User: Target, a transport-associated protein from Planctomycetales: MQTLEVTLEERIGVAADDNPYLNGQAISLDNTSQRVVVRGVVTSYYEKQMAQETLLRIDGVESVENHLEVMRRRAR

Starting antibody Fv, numbered sequentially along each chain: VH: EVQLVESGGGLVKPGGSLKLSCAASGFTFEDYFMSWVRQTPEKRLEWVAMIEDKDSEPYYPDSVKGRFTISRDNAKNTLYLQMSSLRSEDTAMYYCARDLTPLYFQYWGQGTLVTVSA VL: DIQMTQSPASQSASLGESVTITCLASQTIYQFLAWYQQKPGKSPQLLIYAASNLIDGVPSRFSGSGSGTKFSFKISSLQAEDFVSYYCQQAHSKVATFGGGTKLEIK

Structure prediction before any mutation:
């Protein structure tokens, strides 16, 4: 039933809205290869890796290119 | 073959200190988050520390925060746990673990026993 | 901290049967749940991560499901080596917590 199917792009959008590890990050999708690229800034390598694992668990995502930059926000 | 070998356990009095070591081999140590997990005599499992791969940022539960310090020496392929202000409830088998992804403990050592008793 | 309530604490079953173990989280952990097996005298062994993903080499009779706050672990067609202990563990929020464990005993 093609008319009621949720697209991969829509599934990624829902996951980004409902998941704390993707909030505020730039996500782009290559539908032909089902490859996702994520860009933005996070404050820890924990958050960087959790963002990647979240995307990999979305049905239809085959690979993730993780370009999140780790930049700590602290008074120096 | 991934190997993790803990050492440094023993008997210590309440309020005392102890430093555990974990020798790692069979993988590129600096590329992995590492953790310490303990098992009490009642067989309950408790995570006690994790350290990030790239910048060595540590994470702790409230029960040990301020008393335990996780650290790593990537040149020596060694993970450490400095424990201070030890209490009887810290008595446990302490395992070193290599995380698959953060907080998924894929490989475990054999453990080192810490007993805190007067 | 997120509390994990694992049930049952013990379960008897016969060879060839199926069993289900349940974990309830005190708040959503999305899909960030692991299942471990522990044989007597050994350290725990990771079987399943992210609720349903089997670690390479784990037999297909083991499965996991769930998301949010309720998670299930199933062993189909129990074999003799399966009568050991099992633990769930949540991996959300930079703090890991374990369920209390389930000891599976042969009837």
């Amino acid at each position: 039933m093609q008319t009621l199917e949720v697209t991969l792009e829509e599934r990624i959008g829902v996951a980004a809205d409902d998941n704390p590890y993707l909030n505020g990050q730039a996500i782009s999708l290559d539908n032909t290869s089902q490859r996702v690229v994520v860009r933005g800034v996070v404050t820890s390598y924990y958050e960087k890796q959790m963002a990647q694992e979240t995307l990999l668990r979305i049905d239809g995502v085959e690979s993730v290119e993780n370009h999140l930059e780790v930049m700590r926000r602290r008074a120096r | 073959e991934v190997q993790l070998v803990e050492s440094g356990g023993g008997l210590v009095k309440p309020g005392g200190s102890l430093k555990l070591s974990c020798a790692a081999s069979g993988f590129t140590f600096e590329d992995y988050f590492m953790s310490w997990v303990r098992q009490t005599p009642e067989k309950r499992l408790e995570w006690v520390a994790m350290i990030e791969d790239k910048d060595s940022e540590p994470y702790y539960p409230d029960s040990v925060k301020g008393r335990f310090t996780i650290s790593r020496d990537n040149a020596k392929n060694t993970l450490y746990l400095q424990m201070s202000s030890l209490r009887s409830e810290d008595t446990a088998m302490y395992y070193c673990a290599r995380d698959l992804t953060p907080l998924y403990f894929q490989y475990w050592g054999q453990g080192t026993l810490v007993t805190v008793s007067a | 901290d997120i509390q994990m309530t694992q049930s049952p604490a013990s379960q008897s079953a016969s060879l060839g049967e199926s069993v289900t173990i349940t974990c309830l989280a005190s708040q959503t952990i999305y899909q960030f749940l692991a299942w471990y097996q522990q044989k007597p005298g050994k350290s725990p062994q990771l079987l399943i991560y992210a609720a349903s993903n089997l670690i390479d080499g784990v037999p297909s009779r083991f499965s996991g499901s769930g998301s949010g706050t309720k998670f299930s672990f199933k062993i189909s067609s129990l074999q003799a080596e399966d009568f050991v202990s099992y633990y769930c563990q949540q991996a959300h929020s930079k703090v890991a917590t374990f369920g209390g464990g389930t000891k599976l005993e042969i009837k």

Where do they meet?

Expert: VH covers the target's helical residues Y45 and Y46 and forms salt bridges with its loop residue R72. VL reaches target P20 and Y21 in a loop, and Y46, M50 and R57 in a helix. All structures and effects on binding here are computed estimates, untested by experiment.

User: What does VH P102L do?

Expert: Computed binding goes down sharply. This CDR-H3 proline rests against target Y46, Q49 and M50, and the leucine variant has no reliable pose. Proline's compact, rigid ring may both fit the helix and shape the loop.

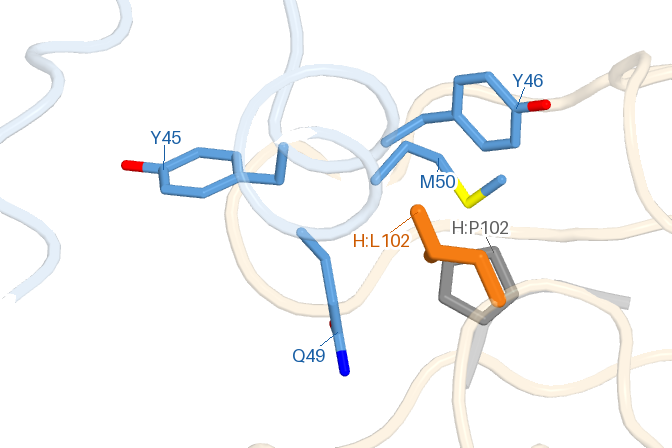
VH P102L overlaid on the parent pose, with the old side chain gray, the new one orange and target Y45, Y46, Q49 and M50 blue. The close-ups each come from a single predicted structure, whose polar contacts are dashed; the text follows the consensus of the predictions, so the two can differ.

User: What about VH Y59F with VL F32D and A50T?

Expert: The combination is computed to be very unfavorable. In the parent sequence, VH Y59 grazes target S44 and Y46, VL F32 contacts target Y21 and M50, and VL A50 meets target R57. The variant cannot be placed confidently. A charge beside hydrophobic residues could be costly, but no mutation is isolated.

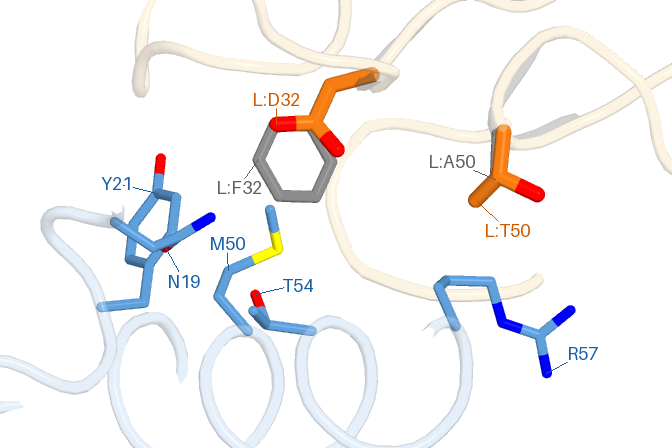
VL F32D and A50T overlaid on the parent pose, near target Y21, M50 and R57.

User: And VL F32M alone?

Expert: The modelled interaction gets much weaker, and the pose becomes uncertain. Methionine is still hydrophobic, so target Y21 and M50 seem to need a flat aromatic ring at this CDR-L1 position.

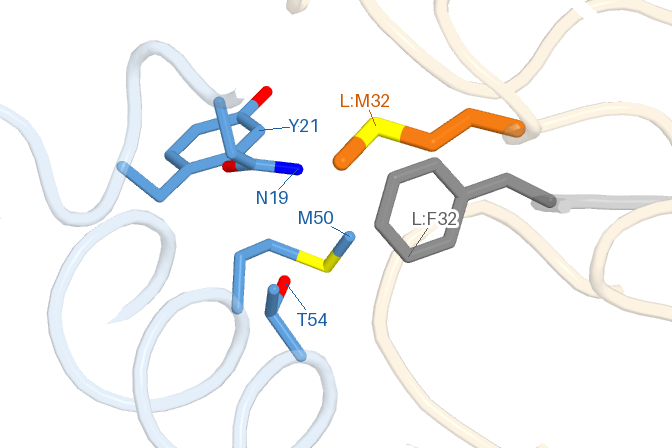
VL F32M beside target Y21 and M50.

User: How does its neighbor fare, with VL Q31F?

Expert: This mutation is computed to be favorable. Glutamine only brushes target N19, T54 and R57, whereas phenylalanine packs against T54 and R57, and the VL A50 backbone gains a hydrogen bond to R57. The ring probably gives threonine's methyl group and arginine's long side chain a broad surface to rest on. Q31F joins the parent sequence.

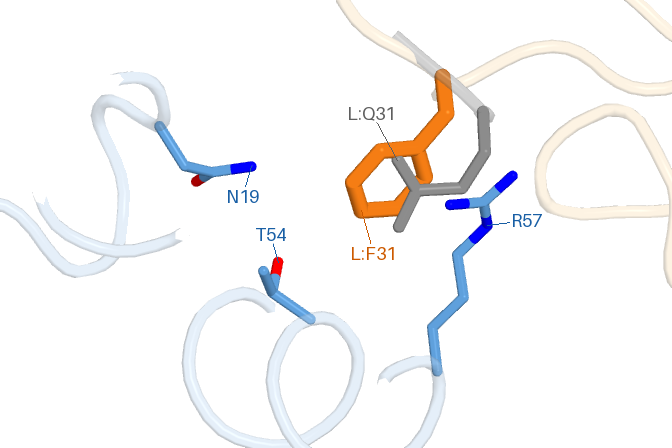
VL Q31F beside target N19, T54 and R57.

User: What happens with VL Y30G and H92F?

Expert: Computed binding goes down. Glycine loses VL Y30's contact with target P20. In CDR-L3, VL H92 packs against and hydrogen-bonds to target Y21; phenylalanine covers both P20 and Y21, with backbone bonds to Y21 and Y46. VH Y59 gains packing on target Y46, but VL A91 and S93 lose backbone bonds to the target, and VL K94 stops packing on target E47. Neither mutation can be blamed separately.

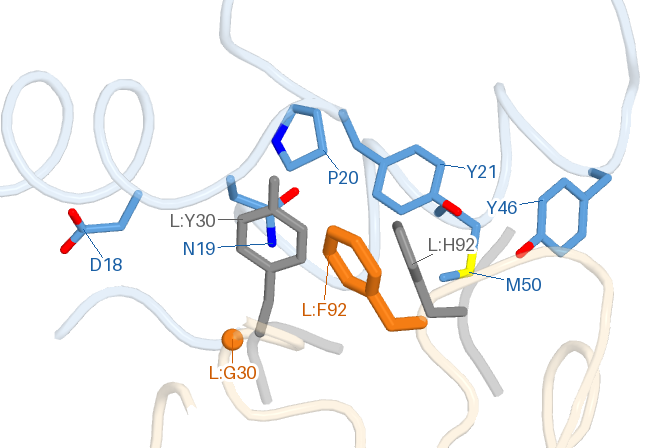
VL Y30G and H92F around target P20, Y21 and Y46.

User: What does VH E52Q change?

Expert: The modelled interaction weakens greatly. This CDR-H2 glutamate lies against target Y45, hydrogen-bonds to the backbone of Y45 and Y46, and forms a salt bridge with R72. Glutamine has a similar shape yet gives no dependable pose, suggesting that the negative charge matters.

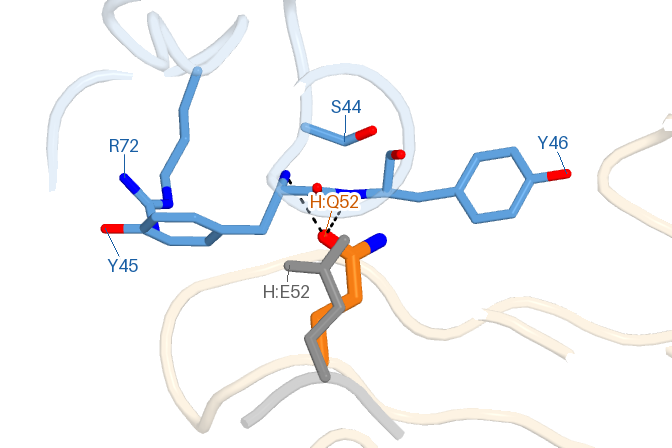
VH E52Q near target Y45, Y46 and R72.

User: And VL S93H?

Expert: It is computed to be unfavorable. Serine's backbone hydrogen-bonds to target Y21 and Y46, while histidine leaves the pose unresolved. Its bulk may disturb the loop's fit.

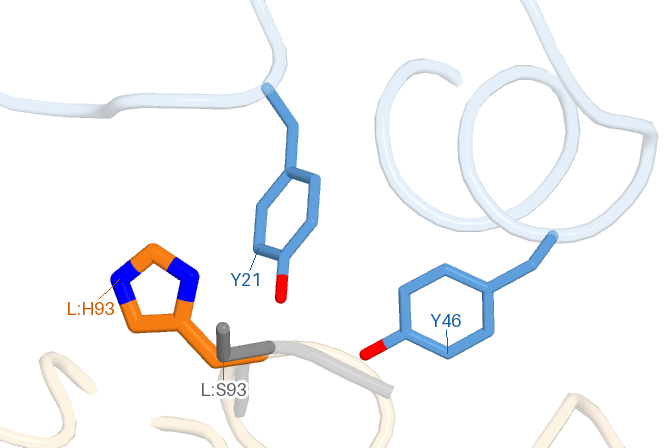
VL S93H near target Y21 and Y46.

User: What about VH L103F?

Expert: Computed binding is about the same. Both side chains touch target Y46 from CDR-H3, and the ring finds no new partner. The parent sequence keeps leucine.

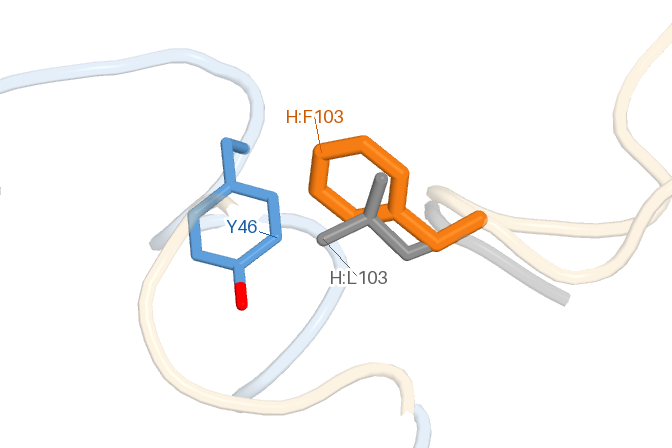
VH L103F beside target Y46.

User: How does VL Y30L fare?

Expert: The modelled interaction barely changes. Tyrosine lies on target P20, and leucine reaches both P20 and Y21, so either seems to supply enough nonpolar surface. Tyrosine stays.

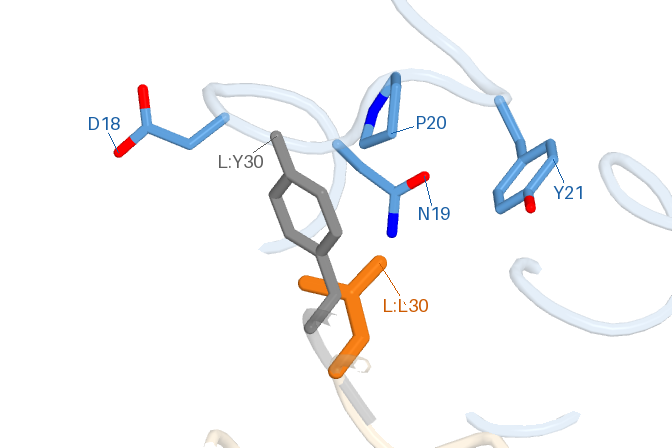
VL Y30L beside target P20 and Y21.

User: What if VH K54E and D55N are combined with VL F31Y?

Expert: Computed binding goes down. VH K54 and D55 normally pack against target Y45, with D55 also pairing with target R72, while VL F31 covers target T54 and R57. Neutralizing the aspartate may hurt, but with several mutations and no trustworthy pose, the cause is unclear.

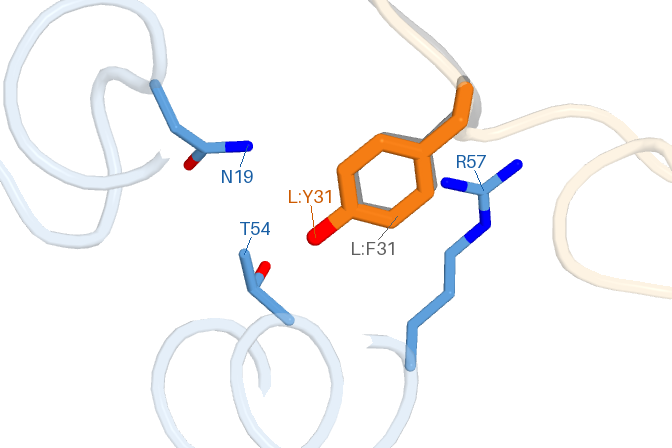
VL F31Y overlaid on the parent pose, near target T54 and R57.

User: And VL A50Y?

Expert: The modelled interaction gets weaker. This CDR-L2 alanine hydrogen-bonds through its backbone to target R57. Tyrosine loses that bond and leans on target E53 instead, perhaps because it is too large to preserve the fit.

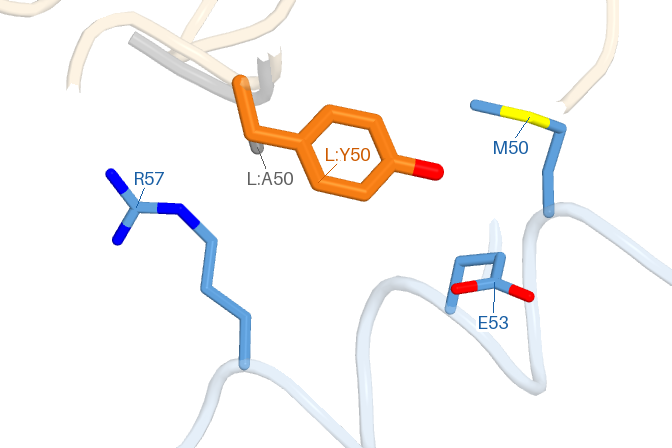
VL A50Y near target M50, E53 and R57.

User: What do VH K54E and VL K94R do together?

Expert: They are computed to be strongly unfavorable. VH K54 contacts target Y45. VL K94 packs on target Y46 and E47, with a backbone bond to Y46 and a salt bridge to E47. No credible pose emerges, so the contacts cannot show which replacement is responsible.

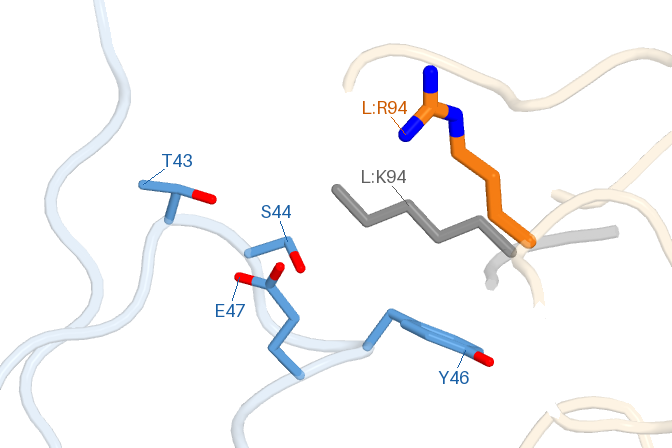
VL K94R overlaid on the parent pose, near target Y46 and E47.

User: What about VL F32Y and N53Y?

Expert: Computed binding goes up. VL Y32 retains the ring's packing on target Y21 and M50 and adds hydrogen bonds to target N19 and T54. VL N53 has no stable contact in the parent sequence, whereas tyrosine lies against target R57, although VL A50 loses its bond there. Either mutation could supply the gain, and both are carried forward.

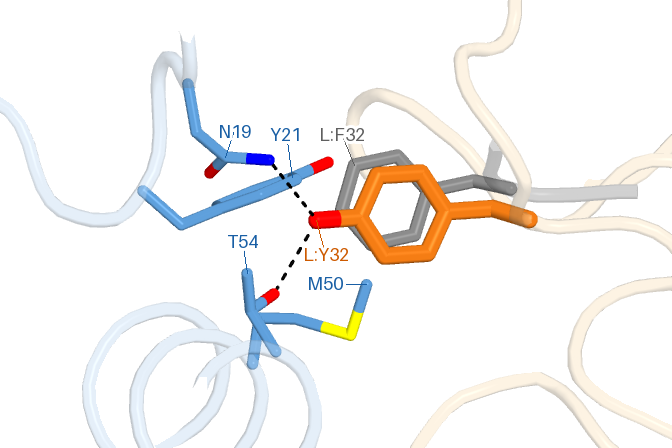
VL F32Y among target N19, Y21, M50 and T54.

User: How does VH E52L with VL F31Q and Y32T fare?

Expert: The modelled interaction gets far weaker, with no convincing pose. The trial removes the glutamate that engages target Y45, Y46 and R72, the ring on target T54 and R57, and the tyrosine linking target N19, Y21, M50 and T54. Their individual costs cannot be separated.

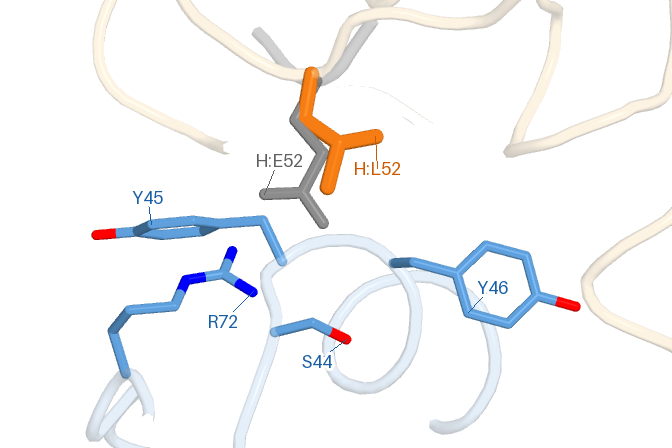
VH E52L overlaid on the parent pose, near target Y45, Y46 and R72.

User: And VL F31Q by itself?

Expert: Computed binding drops steeply. Restoring glutamine removes the ring from target T54 and R57 and leaves the pose in doubt. This supports the earlier inference that aromatic packing matters here.

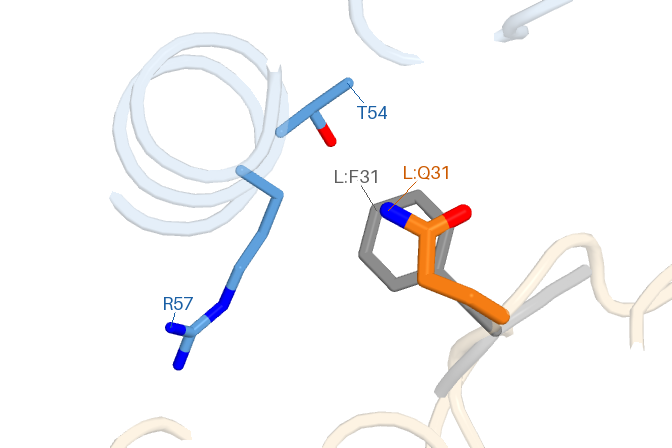
VL F31Q near target T54 and R57.

User: What happens with VH E57Y plus VL H92F and S93T?

Expert: The modelled interaction gets stronger. VH Y57 still packs on target R72 but gives up glutamate's salt bridges to R72 and R76. VL F92 extends histidine's packing from target Y21 to P20 and bonds to Y21 through its backbone. VL T93 only skims target Y21 and Y46, losing serine's backbone bonds. VL Y30 gains a hydrogen bond to the target D18 backbone, while VH T101 leaves target E53. Broader aromatic packing may outweigh the lost polar contacts, but the credit belongs to the set. All three are kept.

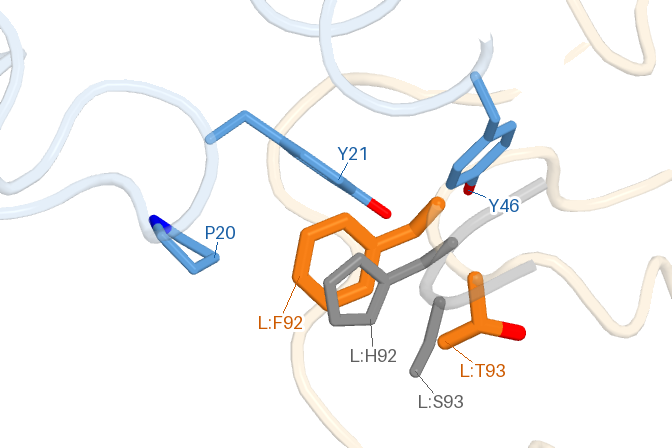
VL H92F and S93T near target P20, Y21 and Y46.

User: Which design is best overall?

Expert: The one carrying VH E57Y and VL Q31F, F32Y, N53Y, H92F and S93T. Its computed binding is far stronger than the starting design's, and its interface is confidently predicted.

Final sequence: VH: EVQLVESGGGLVKPGGSLKLSCAASGFTFEDYFMSWVRQTPEKRLEWVAMIEDKDSYPYYPDSVKGRFTISRDNAKNTLYLQMSSLRSEDTAMYYCARDLTPLYFQYWGQGTLVTVSA VL: DIQMTQSPASQSASLGESVTITCLASQTIYFYLAWYQQKPGKSPQLLIYAASYLIDGVPSRFSGSGSGTKFSFKISSLQAEDFVSYYCQQAFTKVATFGGGTKLEIK

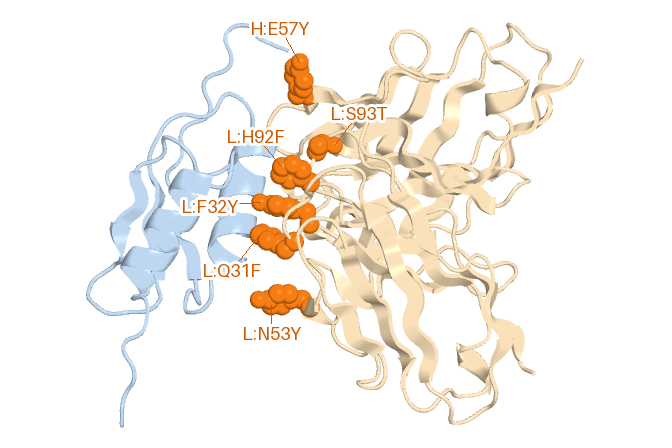
The final complex, with the target pale blue, the binder pale orange and side chains that differ from the start as orange spheres.

User: What does this target want from a binder?

Expert: The predictions favor an acidic anchor alongside broad aromatic packing. Target Y45, Y46 and R72 suit glutamate at VH 52, and the neighboring helix surface suits proline at VH 102. VH F33, M50, K54 and D55 and VL K94 also contact this region, though none is varied alone.

Target T54 and R57 favor phenylalanine at VL 31. Target Y21 and M50 favor an aromatic ring at VL 32, where tyrosine also reaches N19 and T54. Rings at VH 57, VL 53 and VL 92 appear in favorable combinations, without individual proof. VL 30 accepts tyrosine or leucine, and VH 103 accepts leucine or phenylalanine.

The predictions argue against neutralizing VH E52, swapping VH P102 for leucine, removing the rings at VL 31 or 32, and putting bulky side chains at VL 50 or 93.